A glutamate on a surface loop, right beside a phenylalanine, gives this site on a Pseudomonas haloacid dehalogenase a charged group and an aromatic ring side by side. The binder is a 65-residue minibinder with three helices. Every structure and outcome described here is a computational prediction assessed at the interface, and none is a measurement.

Target sequence: MSYFDEFLIDTLQKKGIGFLQLSKTEEAKLINEIQKKFTFVGSKIDWSTVKNSVNLNTLDRLEALAQISEALSHLTVKNVCFLGDSAIDHAYIVQIDDIKEAIDIFSEIPQHTYVFPENLCWIACITFEGDFDYVDLRPTDCSPPPTSQ

Starting binder: NSFTPEEEELLELIERLIILREEAYFTGDPEIKKAAREQEKKIEAYEEKYGVKYPNVLQKAKAQQ

This is the structural model for those sequences.
Amino acid sequence: MSYFDEFLIDTLQKKGIGFLQLSKTEEAKLINEIQKKFTFVGSKIDWSTVKNSVNLNTLDRLEALAQISEALSHLTVKNVCFLGDSAIDHAYIVQIDDIKEAIDIFSEIPQHTYVFPENLCWIACITFEGDFDYVDLRPTDCSPPPTSQ
Amino acid sequence: NSFTPEEEELLELIERLIILREEAYFTGDPEIKKAAREQEKKIEAYEEKYGVKYPNVLQKAKAQQ
């Protein structure tokens, strides 16, 4: 395990946040599923090719992280996957109830952090360098949107 | 399981990015974080020019571990 994996596990345990560390095989499966859906530039999803993606770079870091946490909290999911491009050797699963605190912890790690529910219905990338993007992959029209302005 | 020269150079660029990120993390120096962002752009330009891809090269390197 890397230094950042050990730091992450220690921090999660001290804060009482339940987590599951995935095996390298399980991580590879998640990476493969993401690579099937998206084109990459470097280790970052090429968001210019992603229909309806949201870029949050005009917000400060705290506001961007809060928006990502809020969007995730409105999904009907139990578990959220965290995956890094370099600093951590493993992917992790955290319960939705802890998502705000988990995002704060993972976003400090010096990497590109991907955050997504297990069913990959939504995905965000939070970078150490200060880029924030997400996309909702759920079907856009199972019912009409509410009438509002 | 040898890398092409282009793949080896991309790996060196990636290793430099990782070093810059960690240095920025431990020092808190915004100039080092800026250098990491510039290094990302170098990697992206390299991929475009030579047709090598970060995820493919990294996956190949991991398979040799």
């Amino acid at each position: 395990m890397s230094y950042f994996d050990e730091f992450l596990i220690d921090t999660l345990q001290k804060k009482g946040i339940g987590f599951l560390q995935l095996s390298k095989t399980e991580e590879a499966k998640l990476i493969n599923e993401i690579q099937k859906k998206f084109t990459f530039v470097g280790s970052k999803i090429d968001w210019s090719t992603v229909k309806n993606s949201v870029n949050l770079n005009t917000l400060d870091r705290l506001e961007a992280l809060a928006q990502i946490s809020e969007a995730l909290s409105h999904l009907t999911v139990k578990n959220v996957c965290f995956l890094g491009d370099s600093a951590i050797d493993h992917a992790y699963i955290v319960q939705i109830d802890d998502i705000k605190e988990a995002i704060d912890i993972f976003s400090e790690i010096p990497q590109h952090t991907y955050v997504f529910p297990e069913n990959l219905c939504w995905i965000a990338c939070i970078t150490f360098e200060g880029d924030f993007d997400y996309v909702d992959l759920r079907p856009t029209d199972c019912s009409p949107p509410p009438t509002s302005q | 399981n040898s890398f092409t020269p282009e793949e080896e150079e991309l790996l060196e660029l990636i290793e430099r990015l990782i070093i810059l990120r960690e240095e920025a993390y431990f020092t808190g120096d915004p100039e080092i974080k800026k250098a990491a962002r510039e290094q990302e752009k170098k990697i992206e330009a390299y991929e475009e020019k030579y047709g090598v891809k970060y995820p493919n090269v990294l996956q190949k390197a991991k398979a040799q571990q």

Each candidate is built on the running best and compared with it.

## Candidate 1: R21Q

Binder R21, in helix 1, forms salt bridges with target D85 and E129, hydrogen-bonds to S86 and H112, and rests against P110, Q111 and F128. Once R21Q is introduced, the binder is predicted to become much weaker. Glutamine manages only contact with target P110 and a hydrogen bond to E129. Being shorter and neutral, it probably cannot link the two acidic groups.

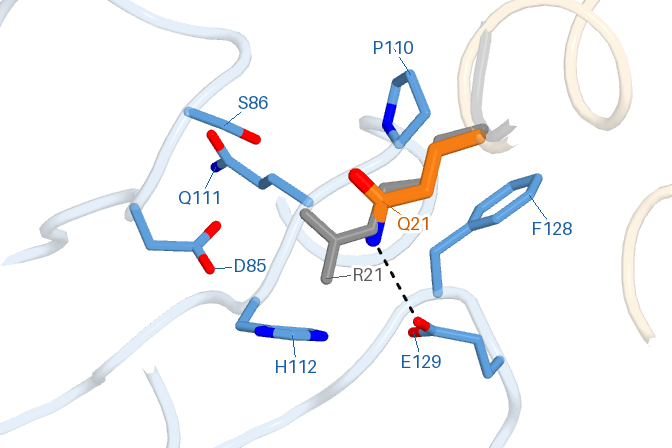
R21Q among target D85, S86, H112 and E129, with the old side chain gray, the new one orange and target residues blue. Each close-up shows one of several predicted models, with close polar atoms joined by dashes; only those that persist from model to model count as bonds in the text.

## Candidate 2: E44Y

E44Y replaces a helix 2 glutamate that lies against target V41. The modelled grip on the target stays about as it was. Tyrosine touches target G42 as well as V41, but this extra surface seems to add little, and the change is not kept.

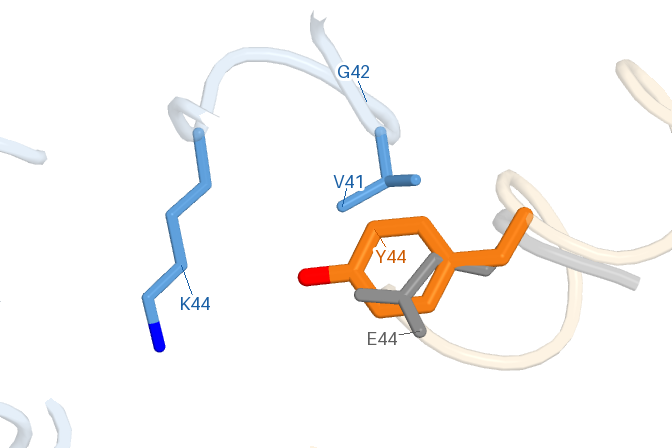
E44Y beside target V41, G42 and K44.

## Candidate 3: Y25F

Binder Y25, in helix 1, nestles against target F4, P110 and F128. In the presence of Y25F, predicted binding appears greatly diminished. The binder can no longer be placed reliably, so the new contacts are unknown. Only a hydroxyl is removed, which suggests that it matters, although the tyrosine's contacts do not show why.

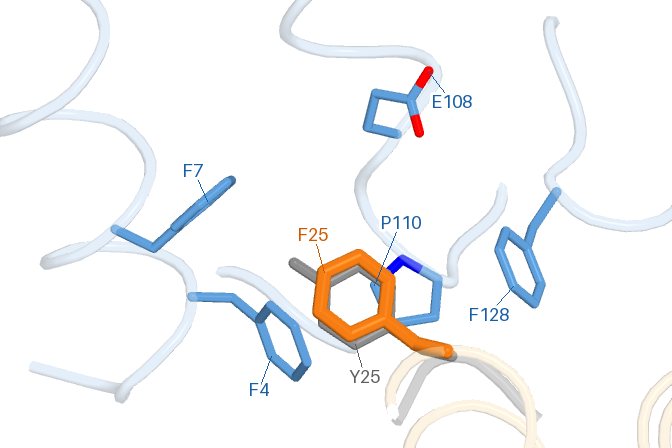
Y25F with target F4, E108, P110 and F128.

## Candidate 4: F26Y

The neighboring binder residue, F26, leans on target Y3 and F4. Once F26Y is introduced, the binder is predicted to become tighter, and this is the new running best.

The tyrosine itself only grazes those two rings. The new contacts arise in helix 3, where binder Y54 hydrogen-bonds to the backbone of target D85, binder N56 hydrogen-bonds to target Q35, and binder Q59 meets target I31. Binder E40 loses its packing against target E129. The benefit may be indirect, coming from a subtly different seating of the binder.

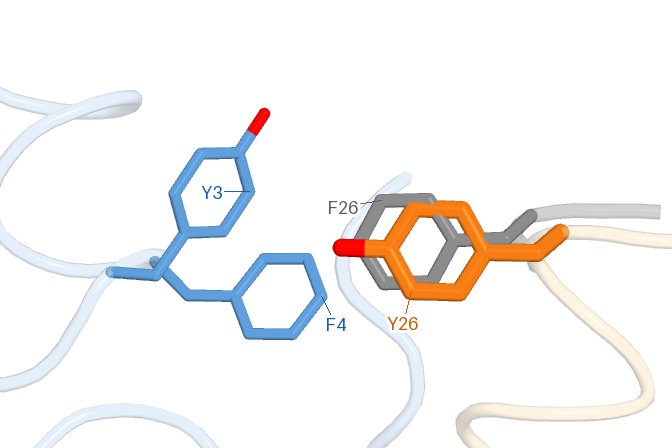
F26Y next to target Y3 and F4.

## Candidate 5: R21K+E22K

R21K+E22K alters the arginine that bridges target D85 and E129, along with a glutamate that touches target F4. The binder's computed grip is sharply loosened. No dependable binding arrangement emerges. Disruption of the arginine's network is a plausible cause, but this pair cannot separate it from the charge reversal at position 22.

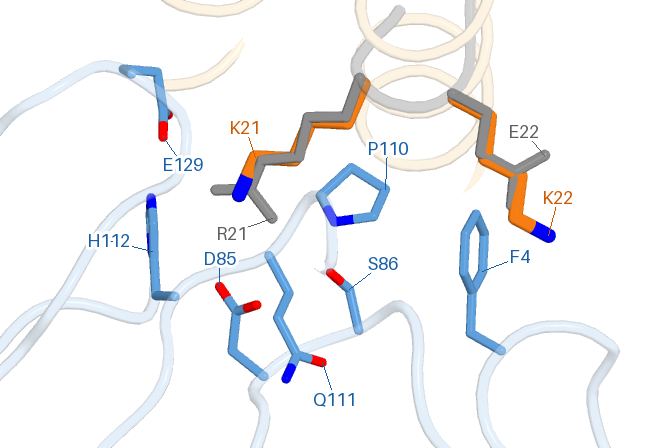
R21K+E22K with target F4, D85, S86, H112 and E129.

## Candidate 6: Y25F+E44Q

Binder Y25 contacts target F4, P110 and F128, while binder E44 contacts target V41. In the presence of Y25F+E44Q, modelled binding appears far weaker. Both new side chains retain their predecessors' partners, so the contacts offer no explanation. Y25F is the likelier cause, since it was damaging alone and position 44 tolerated tyrosine.

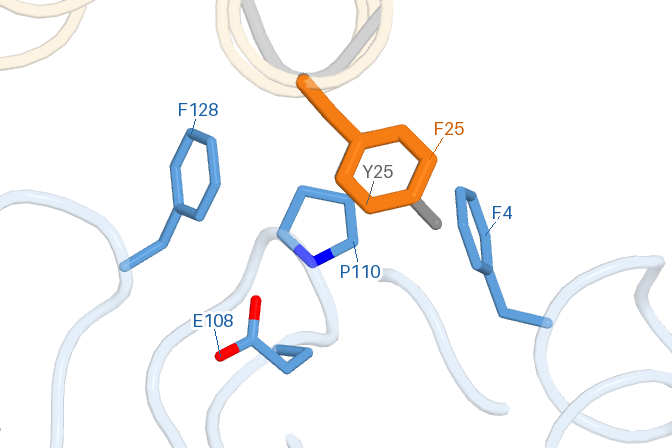
Y25F with target F4, P110 and F128.

## Candidate 7: L58Y+Q59L

In helix 3, binder L58 only brushes target D85, and binder Q59 lies against target A28 and I31. Once L58Y+Q59L is introduced, the binder is expected to bind more tightly. It becomes the running best, carrying F26Y with it.

Y58 now packs against target I31 and D85, while L59 covers A28 and I31. Binder K62 also gains a hydrogen bond to the backbone of target D89. A larger ring plausibly fills spare room, and leucine should suit the nonpolar patch better than glutamine, but neither change is tested alone.

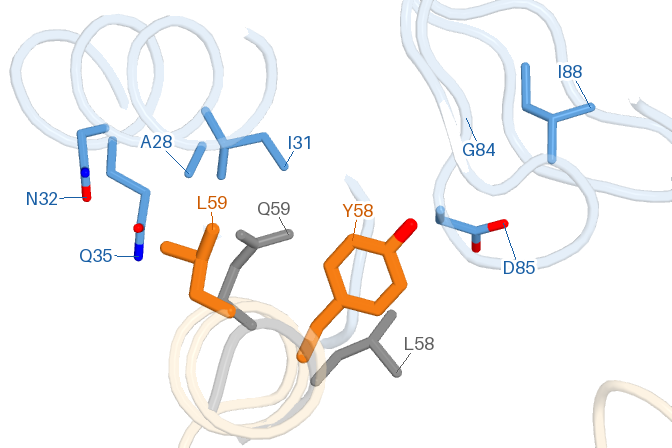
L58Y+Q59L against target A28, I31 and D85.

## Candidate 8: E47D

E47D shortens a helix 2 side chain that hydrogen-bonds to the backbone of target G42. The predicted grip is thereby greatly loosened. Aspartate keeps that bond and packs against target V41 and G42, but binder Y58 leaves target I31 and gains contact with S86. Holding the bond with a shorter side chain may pull the binder out of its preferred position.

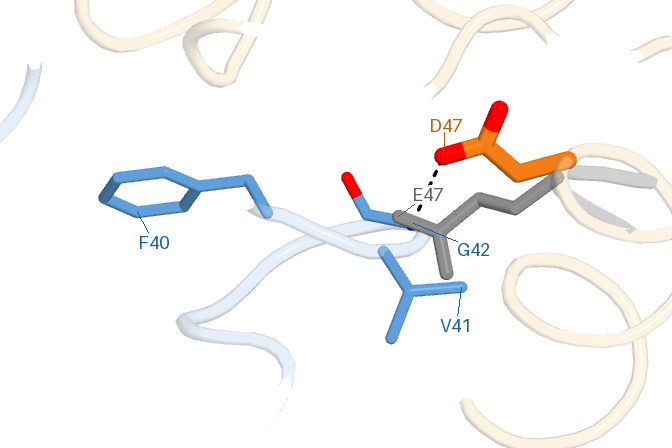
E47D near target F40, V41 and G42, with the old binder overlaid on the new pose.

## Candidate 9: N56P

Binder N56, in helix 3, hydrogen-bonds to target Q35. In the presence of N56P, computed binding appears severely diminished. Proline touches target F40 but cannot replace the bond. Nearby, binder P55 loses target F40, binder Y54 loses its bond to target D85, and binder Y58 loses target I31. A second consecutive proline probably distorts this stretch of the binder.

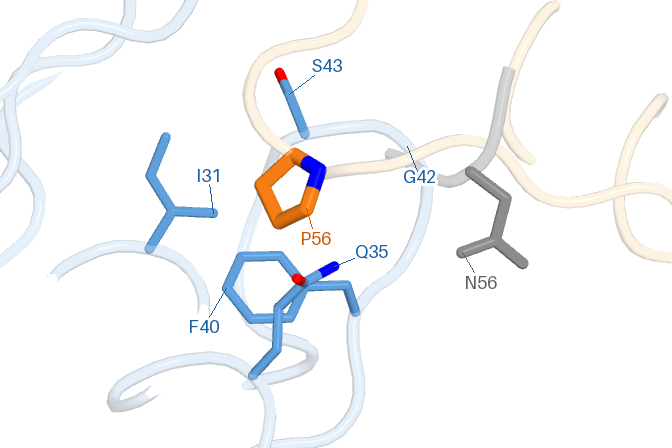
N56P near target I31, Q35 and F40, with the old binder overlaid on the new pose.

## Candidate 10: S2P+Y26F

Binder S2, in the N-terminal loop, has no lasting target contact, and binder Y26 skims target Y3 and F4. Once S2P+Y26F is introduced, the binder is predicted to be neither tighter nor weaker, and the running best stands. P2 makes no steady contact either, while F26 settles back against both rings. The earlier advantage of tyrosine may therefore depend on the rest of the sequence, unless S2P masks a loss.

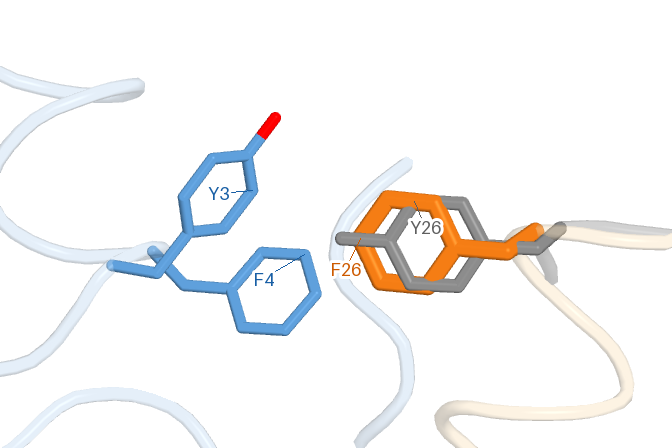
Y26F next to target Y3 and F4.

## Candidate 11: L59F

L59F enlarges the binder side chain that covers target A28 and I31. The expected grip is essentially unchanged, and leucine is retained. Phenylalanine contacts target E27, I31 and L83, while binder Y58 trades target I31 for packing and a backbone hydrogen bond at S86. The patch seems to accept either hydrophobic residue, with gains and losses roughly cancelling.

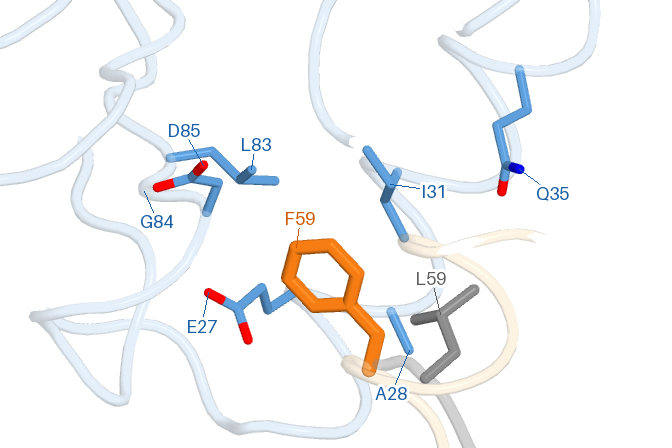
L59F among target E27, A28, I31 and L83.

## Candidate 12: E40L+Y58Q

Binder E40, in helix 2, hydrogen-bonds to target H112 while sitting near the like charge of E129. Binder Y58 spans target I31 and D85. In the presence of E40L+Y58Q, predicted binding appears much reduced.

Leucine scarcely reaches the target, and glutamine keeps only D85. The binder shifts, breaking its R21 bond to target S86 and its Y54 packing against target G42 and S43. Any relief of charge repulsion seems outweighed, though the loss cannot be assigned to either change.

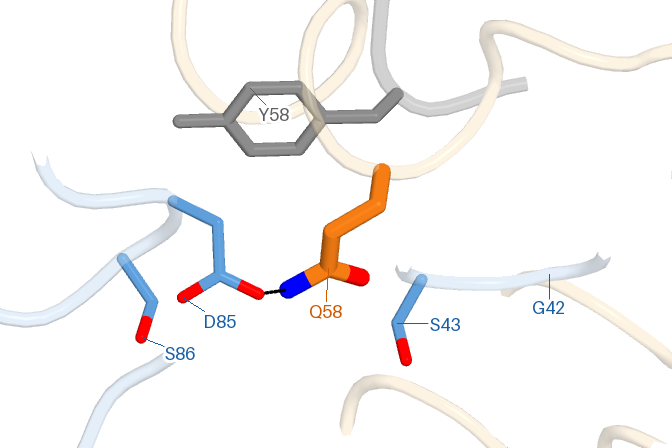
Y58Q near target D85 and S86, with the old binder overlaid on the new pose.

## Candidate 13: Y26V+Y58K

Binder Y26 lightly touches target Y3 and F4, and binder Y58 rests on target I31 and D85. Once Y26V+Y58K is introduced, the modelled binder becomes far weaker.

Valine has no consistent target contact. Lysine keeps both partners and adds a salt bridge to target E27 and hydrogen bonds to the G84 and I88 backbone. However, binder Y54 loses its bond to target D85, and binder P55 parts from target Q35 and F40. The new polar contacts apparently do not compensate, and either change could be responsible.

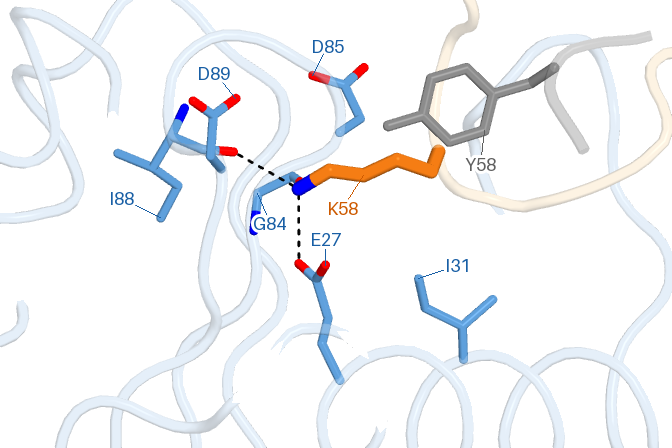
Y58K with target E27, I31, G84, D85 and I88, with the old binder overlaid on the new pose.

## Candidate 14: R21K

R21K, now on its own, replaces the binder arginine that engages target D85, S86, H112 and E129. The computed grip is drastically loosened. Lysine retains only contact with target P110, despite having the same charge. Together with R21Q, this suggests that the site needs arginine's reach and its broad guanidinium group, which can bond to several partners at once.

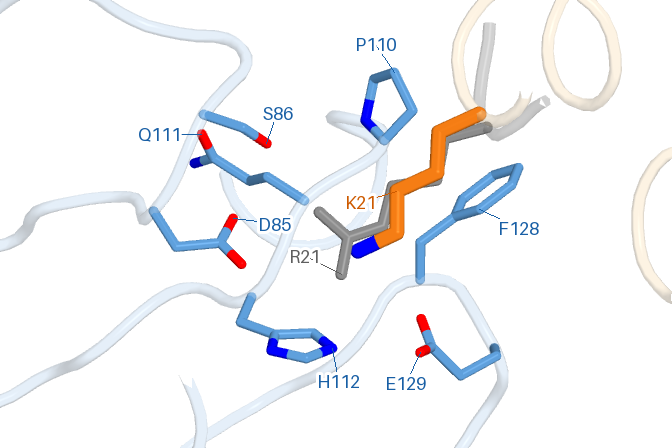
R21K among target D85, S86, P110, H112 and E129.

## Candidate 15: R37H+Y54F

Binder R37, in helix 2, forms a salt bridge with target D131 and hydrogen-bonds to the E129 backbone. Binder Y54 lies along target G42, S43 and D85, bonding to the D85 backbone. In the presence of R37H+Y54F, modelled binding appears diminished. Histidine holds no stable target contact, and phenylalanine keeps only G42 and S43. Each change removes a polar link, so both may contribute.

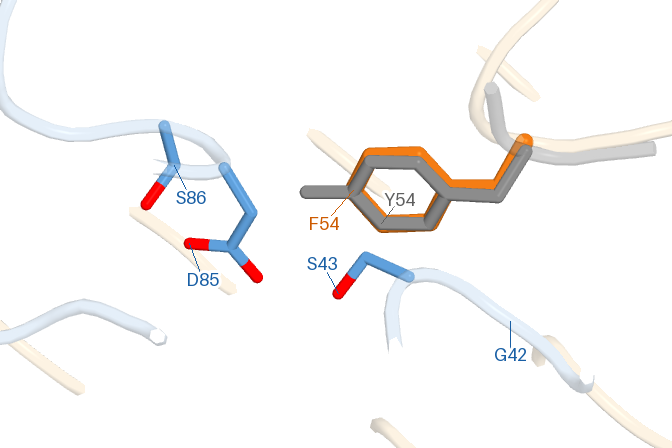
Y54F beside target G42, S43 and D85.

## Candidate 16: Y54K

Here the binder's Y54 ring, which covers target G42 and S43 and bonds to D85, gives way to a flexible, charged chain. Once Y54K is introduced, the binder is predicted to become much weaker. Lysine hardly meets G42 and the binder moves, with its P55 and N56 losing their hold on target Q35 and F40. The ring probably braces this end of helix 3.

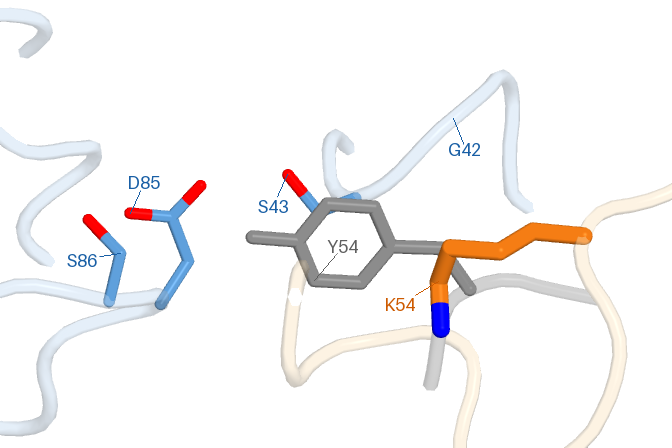
Y54K beside target G42, S43 and D85.

## Candidate 17: Y54F+N56Q

Y54F+N56Q alters two binder residues that make hydrogen bonds, Y54 to the backbone of target D85 and N56 to target Q35. The expected grip is thereby loosened. Both bonds disappear, as phenylalanine lacks the hydroxyl and the longer glutamine merely brushes Q35. The ring still covers target G42 and S43, which may explain why both Y54F candidates suffer less than Y54K.

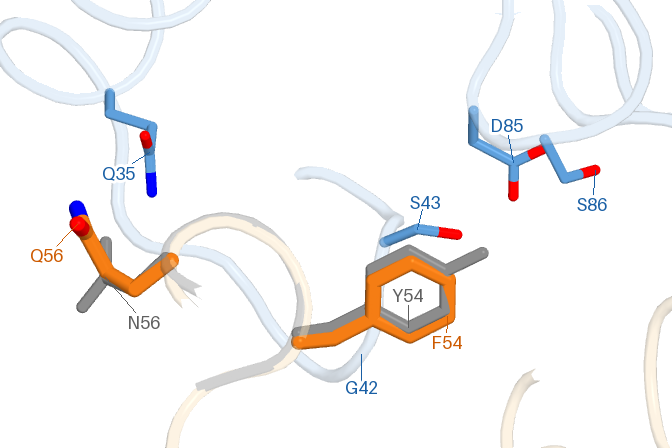
Y54F+N56Q with target Q35, G42, S43 and D85.

## Candidate 18: K53Y

Binder K53, in the loop before helix 3, makes only glancing contact with target F40. In the presence of K53Y, predicted binding appears unaffected, and the change is not kept. Tyrosine finds no persistent partner, suggesting that this position lies outside the working interface.

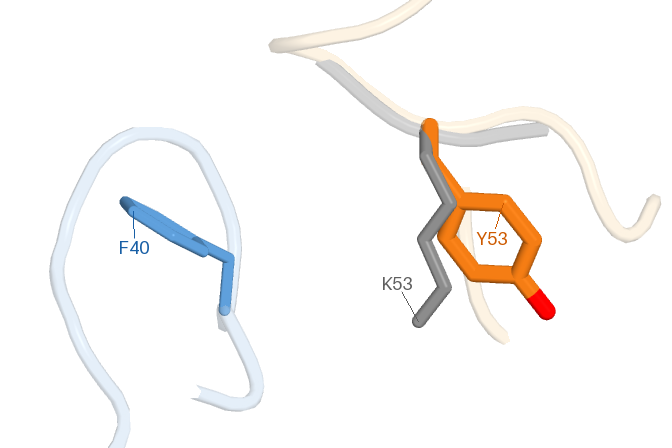
K53Y near target F40.

## What the target favors

The best design overall is candidate 7, which differs from the start by F26Y+L58Y+Q59L. It is predicted to bind far better than the starting binder, and its interface is modelled with confidence.

Final binder: NSFTPEEEELLELIERLIILREEAYYTGDPEIKKAAREQEKKIEAYEEKYGVKYPNVYLKAKAQQ

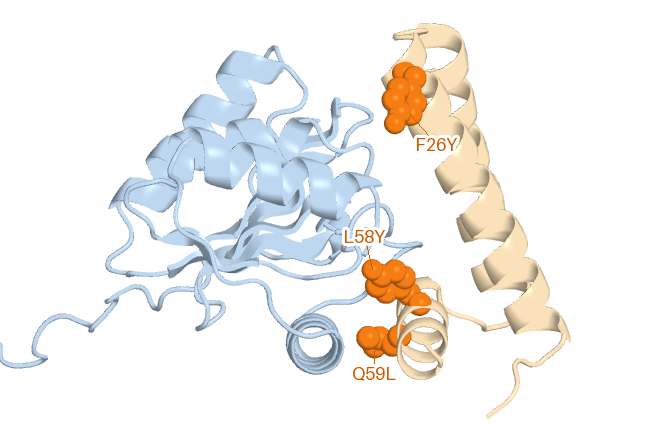
The final complex, with the target pale blue, the binder pale orange and the side chains that differ from the start shown as orange spheres.

In binder helix 1, the predictions favor arginine at 21, bridging target D85 and E129, and tyrosine at 25, against target F4, P110 and F128. In helix 2, they favor a full-length glutamate at 47 to reach the target G42 backbone. Binder R37 and E40 supply further polar links, although each was changed only in a pair.

In helix 3, the preferred pattern is tyrosine at 54 for both packing and a backbone bond, asparagine at 56 facing target Q35, and tyrosine at 58 with leucine or phenylalanine at 59 around target I31. Either aromatic residue tried at 26 appears workable in the final background, and positions 44 and 53 tolerate tyrosine without benefit.

The predictions argue against proline at 56, lysine at 54, and the seemingly conservative changes R21K, Y25F and E47D. They also caution against simply adding contacts, since new ones can come at the expense of those that seat helix 3 on the target.